# Side-chain swaps in a minibinder against a Gemella DUF739 family protein

The binder covered a surface of the Gemella DUF739 family protein formed by the N-terminal segment, a central loop and helix, and a stretch near the C-terminus. Exposed hydrophobic side chains lay there among charged and polar groups. The 82-residue binder met this surface with its first two helices.

Target sequence: MKKIEFDYSKLKGRIKEKNLTLYEFSNLANIGRTALYAKLERNGEFTESEMFRICEVLDIPLKDVSSYFFTKVVR

Starting binder sequence: MEEDEERIERTLRNLINGLLFLIRLYKKNGKKEEEVFKEQLREVKEVAEELSSDAKGNKKARKILDLFNEIYKEIYEEVEKQ

The two are predicted to dock like this:
Amino acid sequence: MKKIEFDYSKLKGRIKEKNLTLYEFSNLANIGRTALYAKLERNGEFTESEMFRICEVLDIPLKDVSSYFFTKVVR
Amino acid sequence: MEEDEERIERTLRNLINGLLFLIRLYKKNGKKEEEVFKEQLREVKEVAEELSSDAKGNKKARKILDLFNEIYKEIYEEVEKQ
Repeated sequence: MKKIEFDYSKLKGRIKEKNLTLYEFSNLANIGRTALYAKLERNGEFTESEMFRICEVLDIPLKDVSSYFFTKVVR
Repeated sequence: MEEDEERIERTLRNLINGLLFLIRLYKKNGKKEEEVFKEQLREVKEVAEELSSDAKGNKKARKILDLFNEIYKEIYEEVEKQ
């Protein structure tokens, strides 16, 4: 049985669209660089406060929340 | 193995955080776009449903899933009554 993972490719692409390095984004989102890497690459947890801040920094509207945070990797 | 169990548990916690985030965002935005909000809730619920079979035999994941379903129900009922 394949386990479910979230696909954060869209979130990573949005950071790049905003012309931010991962380090710059980590500072704006107030998430340590190592912790942010673990969340994005190793399916770590985002808190609700972190999701709020991320959506503010990246201008993510309500209609797009699930596509950024809760998109399942399918294979 | 242990990695699979830990991943399912973490993913379910992320979904709970998603529910909490969505209702806070909905309220912060003045409860506008109710249908869009409900669509986002349904997307999160569908992911949780897919994980039900993967949580089988994992007591910790089962408890987290039960909590998810309780929170989901309360949010949905609150929105439907308002």

All structures and binding outcomes described here were computed, and none was measured. Each design was made from, and compared with, the best binder so far, called the parent. Swaps always refer to binder residues.

## E33L and F37W

Loop residue E33 and helix 2 residue F37 only grazed target L62. Replacing them was a large loss for predicted binding. Both new side chains packed against L62, but binder L22 lost target V65 and binder D4 lost its salt bridge to target K3. The added bulk may have disturbed the fit elsewhere.

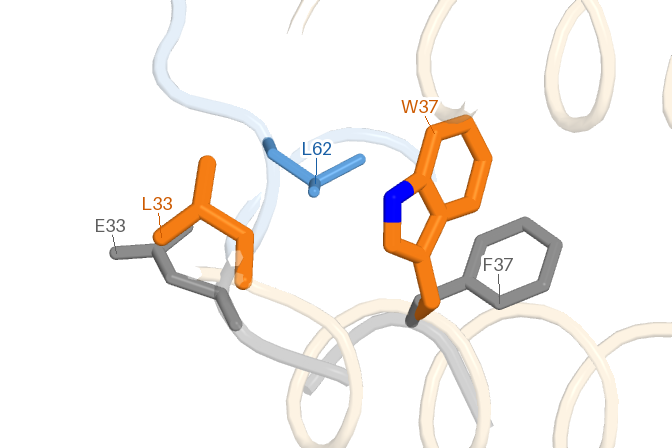
E33L and F37W beside target L62, with old side chains in gray, new ones in orange and target residues in blue. Each close-up shows one of several predicted models, with close polar atoms joined by dashes; a bond that most other predictions lack is treated as absent in the text.

## F37E and V44A

On helix 2, F37 lay at the edge of target L62, and V44 rested on target F70. With both swaps in, the binder ended up far weaker in the prediction. No reliable bound structure emerged. A charge near leucine and reduced cover for F70 were both plausible causes.

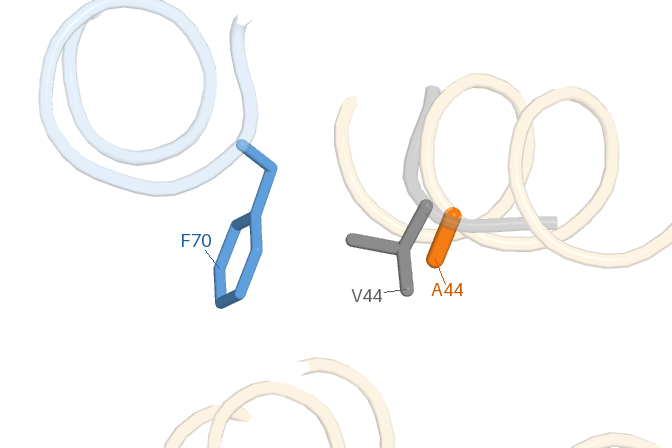
V44A near target F70, laid onto the parent's pose.

## F21H and R24P

On helix 1, F21 contacted target E48, M51, F52, C55 and V65, while R24 lay against F52 and formed a salt bridge with E48. Once the swaps were introduced, the modelled interaction weakened sharply, and the binder could not be placed with confidence. Proline removed the charge and probably distorted the helix, though a polar histidine may also have contributed.

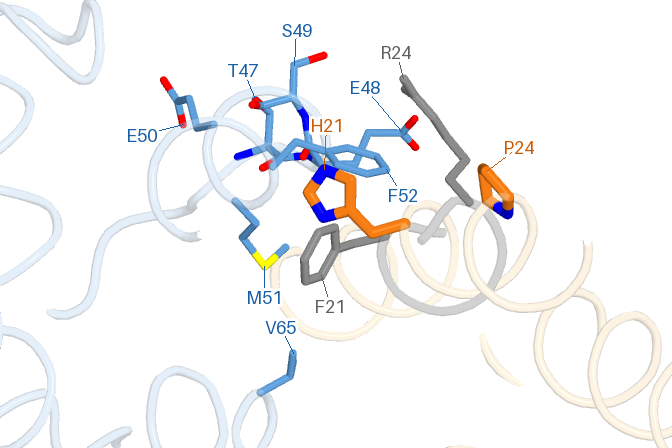
F21H and R24P near target E48, M51, F52 and V65, laid onto the parent's pose.

## L25D and V44Q

L25 on helix 1 touched target L62, and V44 touched target F70. These swaps greatly worsened predicted binding and left the pose uncertain. Both put polar groups against hydrophobic surface, where they would probably shed water without finding new hydrogen-bond partners.

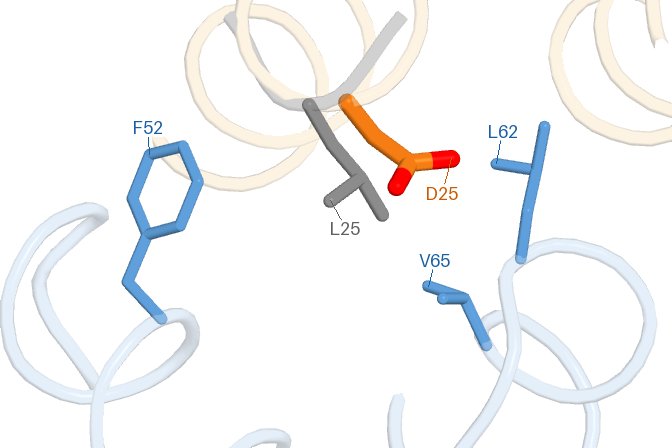
L25D near target F52, L62 and V65, laid onto the parent's pose.

## Q40E and E43A

On helix 2, Q40 packed against target L62 and K63 and hydrogen-bonded to the K63 and S66 backbone and the S66 side chain. E43 leaned on S66. The mutant looked about level with the parent in the prediction. E40 kept the bonds to S66 but lost L62 and the K63 backbone bond, while A43 hardly reached S66. Retained bonding to S66 may have sufficed.

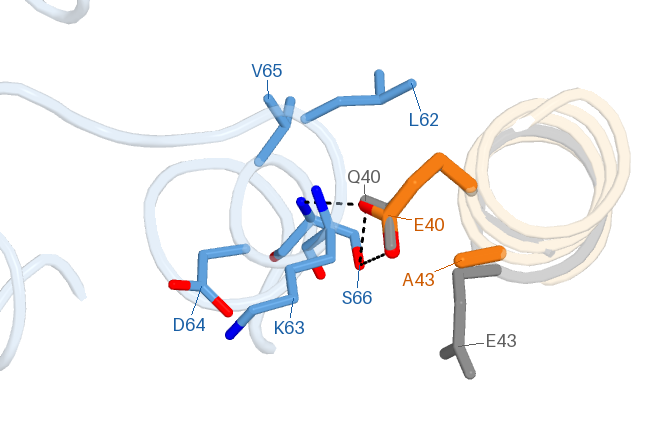
Q40E and E43A beside target L62 through S66.

## F21A and E46S

F21 spanned target E48, M51, F52, C55 and V65, whereas E46 on helix 2 had no stable target contact. The variant gave a large gain in predicted affinity and became the parent. A21 touched only M51. Binder N17 gained a hydrogen bond to target E45, binder E43 gained one to target S66, and binder L25 shifted from target L62 to C55. Removing the ring may have let helix 1 settle better, although its effect was not separated from that of E46S.

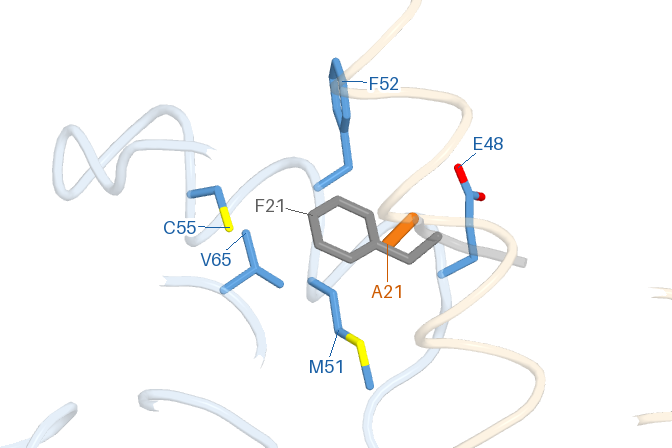
F21A beside target E48, M51, F52, C55 and V65.

## D54S and I71V

D54 on helix 2 just reached target K2, and I71 on helix 3 had no lasting target contact. The pair was neutral for predicted binding, so the parent was kept. S54 still only brushed K2 and V71 made no steady contact, consistent with peripheral positions.

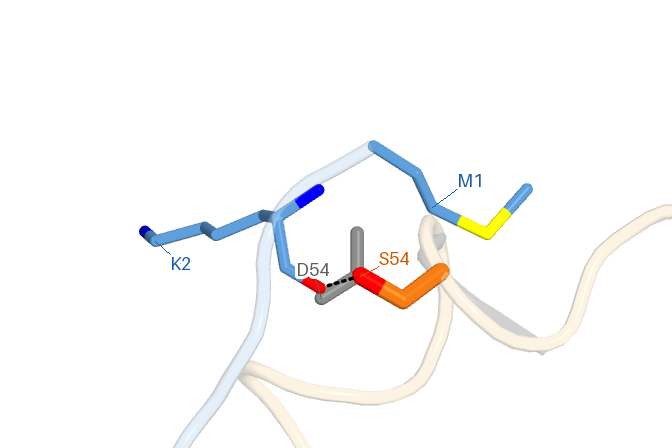
D54S near target M1 and K2.

## F37I and E43D

In this parent, F37 packed against target L62 and E43 hydrogen-bonded to target S66. With these swaps, the binder ended up stronger in the prediction, and both were carried forward. D43 kept the bond and also packed against S66. I37 largely withdrew from L62, which binder Y26 now contacted, and binder N17 and E50 gained target E48 and I4, respectively. Shorter side chains may have allowed closer seating, but neither swap was tested alone.

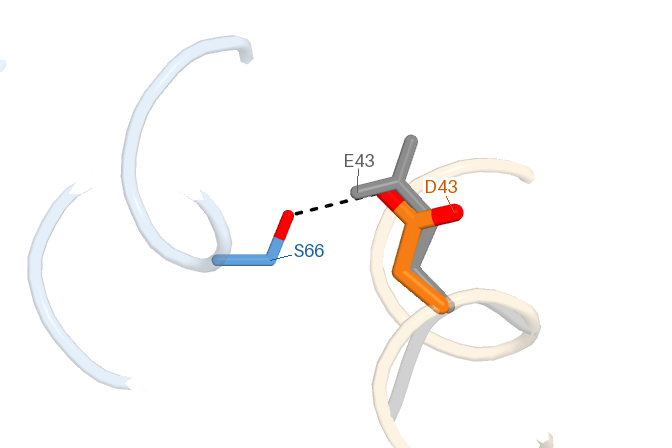
E43D beside target S66.

## G18N and A21E

On helix 1, G18 lay just within reach of target M51 and F70, and A21 touched M51. Once both were replaced, the computed interaction became much weaker, with no dependable pose. Asparagine may have lacked room, and glutamate would have brought charge against M51 and close to target E48.

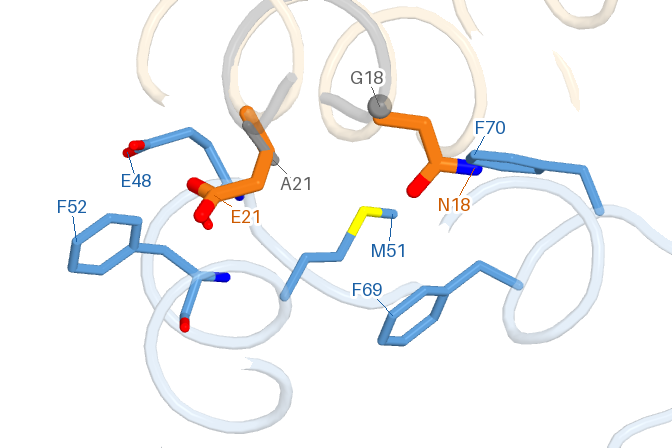
G18N and A21E near target E48, M51, F52, F69 and F70, laid onto the parent's pose.

## D43K and V47I

D43 hydrogen-bonded to target S66, and V47 on helix 2 sat against target I4 and F6. These swaps left predicted binding about where it was. K43 touched S66 without the bond, while I47 extended to target F70. Binder Q40 lost a backbone bond to target V65, and binder E50 stopped packing against target K72. The changes were either minor or offsetting.

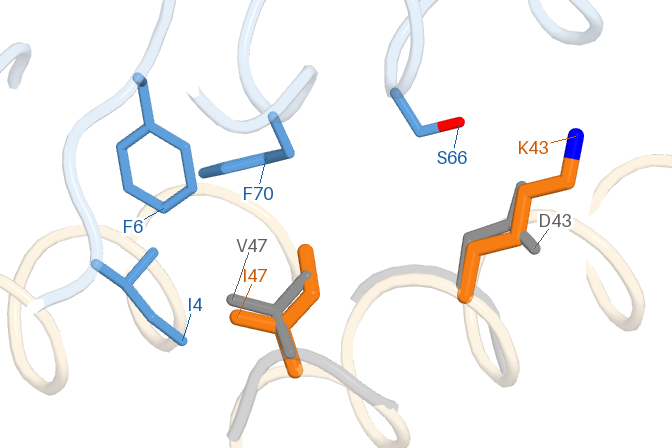
D43K and V47I beside target I4, F6, S66 and F70.

## L15I and E50D

L15 on helix 1 contacted target F70. E50 on helix 2 packed against target I4 and K72 and formed a salt bridge with the latter. The mutant looked like a large step backward in the prediction, and its placement was unresolved. Although both swaps were conservative, isoleucine branches nearer the backbone and aspartate has less reach, so either could have spoiled the fit.

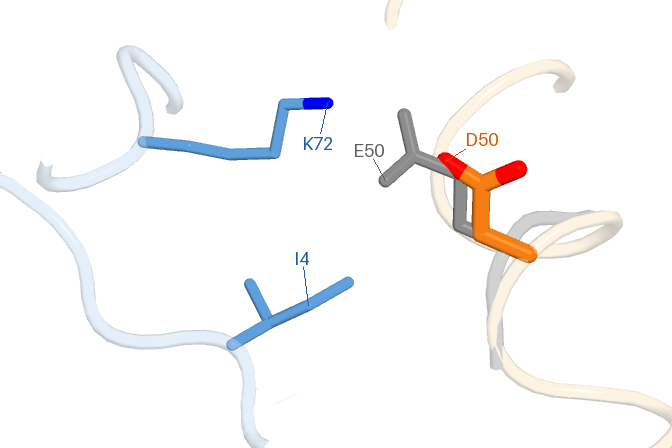
E50D near target I4 and K72, laid onto the parent's pose.

## D43K and E80K

D43 was bonded to target S66, while E80 on helix 3 made no consistent target contact. The variant's predicted affinity was on a par with the parent's. K43 again packed against S66 without a hydrogen bond, K80 gained no partner, and binder E50 lost target I4. Position 43 apparently tolerated either charge.

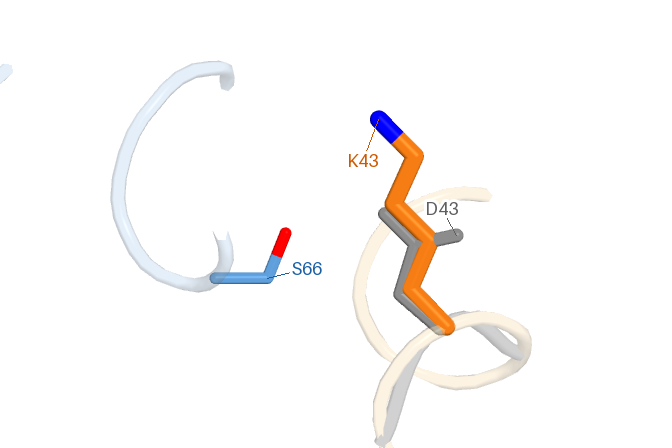
D43K beside target S66.

## V44L and D54S

V44 rested on target F70, and D54 skimmed target K2. The swaps were roughly neutral for modelled binding. L44 kept F70, S54 hydrogen-bonded to the K2 backbone, and binder N14 and L25 picked up target F70 and L62, respectively. Unlike alanine or glutamine, leucine probably preserved enough hydrophobic cover at position 44. The added contacts brought no evident benefit.

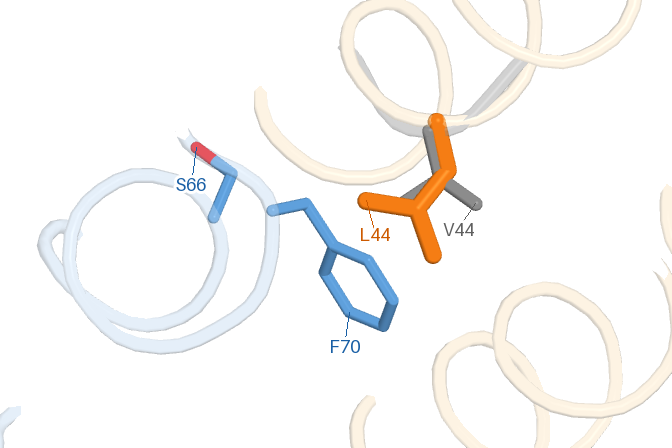
V44L beside target S66 and F70.

## R7L and V47I

R7 on helix 1 lay against the like-charged target K3, and V47 contacted target I4 and F6. With both swaps, the binder was predicted to bind much like the parent. L7 kept the K3 contact without the repulsion, I47 again reached target F70, and binder D4 and I8 met target M1. The contacts did not explain the absence of a gain.

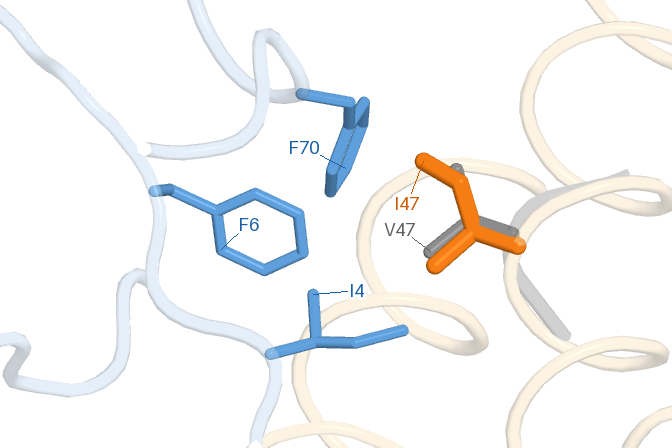
V47I beside target I4, F6 and F70.

## N17R and Q40I

N17 on helix 1 hydrogen-bonded to target E45 and the F46 backbone and packed against T47 and E48. Q40 bonded to the target backbone at K63, V65 and S66 and to the S66 side chain. Once these swaps were made, the predicted interaction weakened greatly, and no credible pose remained. Isoleucine cannot form side-chain hydrogen bonds, and arginine was probably too long for the asparagine's site.

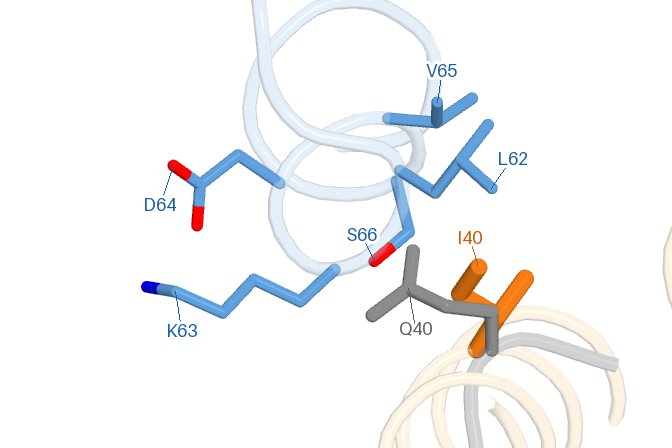
Q40I near target L62 through S66, laid onto the parent's pose.

## R13N and L22W

On helix 1, R13 formed a salt bridge with target E45, and L22 touched target V65. These swaps severely worsened computed binding and left the binder without a well-defined position. Asparagine could not supply the charge pair, and tryptophan may have crowded V65. Their contributions could not be separated.

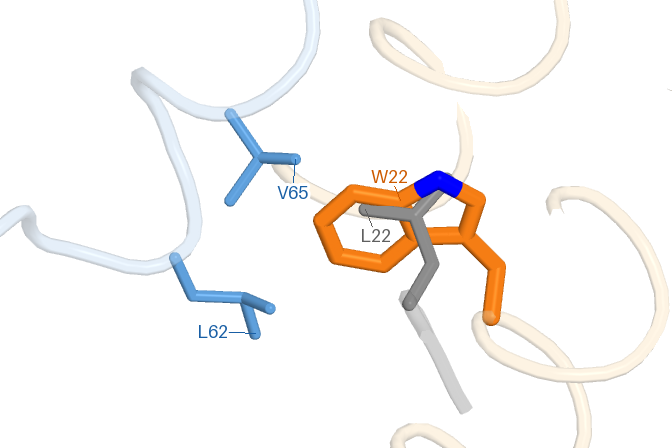
L22W near target L62 and V65, laid onto the parent's pose.

## G18N and E50S

G18 sat close to target M51 and F70, while E50 lay against target I4 and paired with K72. The mutant looked far worse in the prediction, and its binding mode was uncertain. Both designs with N18 had now fared badly, as had both with a shortened residue 50. Crowding and lost reach to K72 each remained possible explanations.

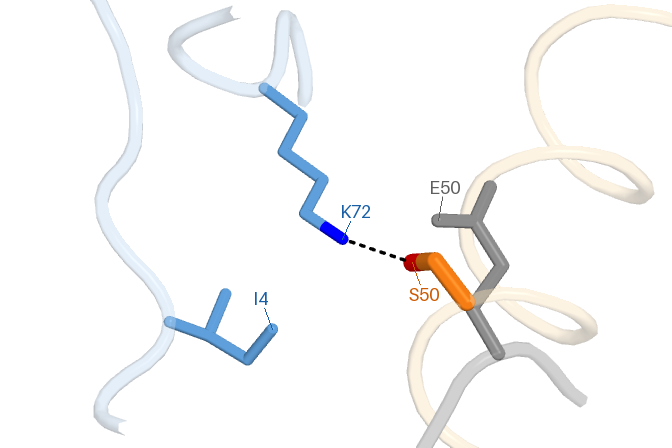
E50S near target I4 and K72, laid onto the parent's pose.

## R10L and L25W

On helix 1, R10 hydrogen-bonded to the backbone of target N43 and lay against E45, while L25 packed against target F52 and C55. The variant showed a large loss in predicted affinity. L10 kept E45 but lost the bond. W25 added target E56, L62 and a backbone bond to I60, while binder E50 lost target I4. The missing arginine bond or the bulky indole may have outweighed the wider contact.

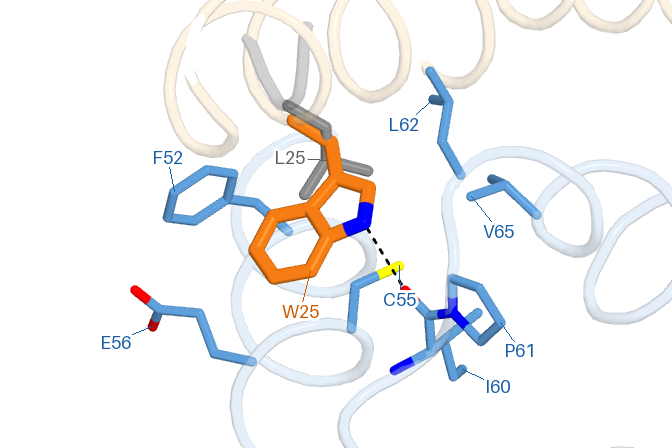
L25W beside target F52, C55, E56, I60, P61, L62 and V65.

## The final design

The best design carried F21A, F37I, E43D and E46S. It was predicted to bind far better than the starting binder, with a confidently modelled interface.

Final binder sequence: MEEDEERIERTLRNLINGLLALIRLYKKNGKKEEEVIKEQLRDVKSVAEELSSDAKGNKKARKILDLFNEIYKEIYEEVEKQ

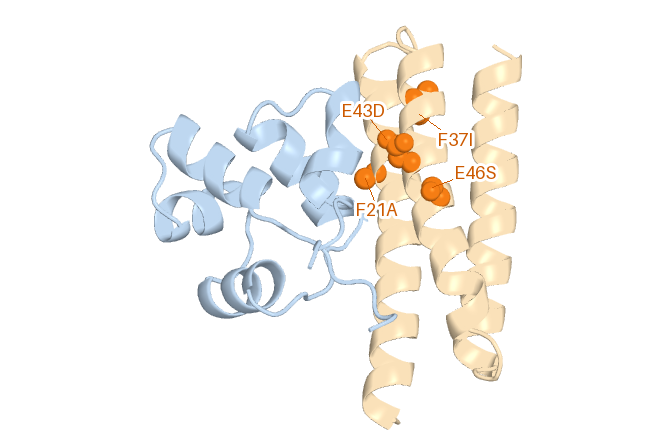
The final complex, with the target in pale blue, the binder in pale orange and the side chains that differ from the start as orange spheres.

## What the predictions favored

Because swaps came in pairs, these preferences were inferences. The predictions favored medium-sized aliphatic side chains over the target's hydrophobic surface: binder L15 and V44 (or L44) on F70, L22 on V65, L25 on F52 and C55, and V47 (or I47) on I4 and F6. Facing target M51, they favored small residues, glycine at binder position 18 and alanine at 21.

Polar anchors surrounded this core. Binder R10, R13 and N17 held the target loop from N43 to F46, and glutamine or glutamate at 40 bonded to target S66. Binder R24, K28 and E50 formed salt bridges with target E48, E56 and K72, respectively. Binder positions 7, 43, 54, 71 and 80 tolerated the changes tried.

The predictions argued against tryptophan at binder positions 22, 25 or 37, polar groups at 18, 21, 25, 37 or 44, proline within helix 1, and shortening or removing the polar anchors. Overall, they favored a close, uncrowded fit over simply adding contacts.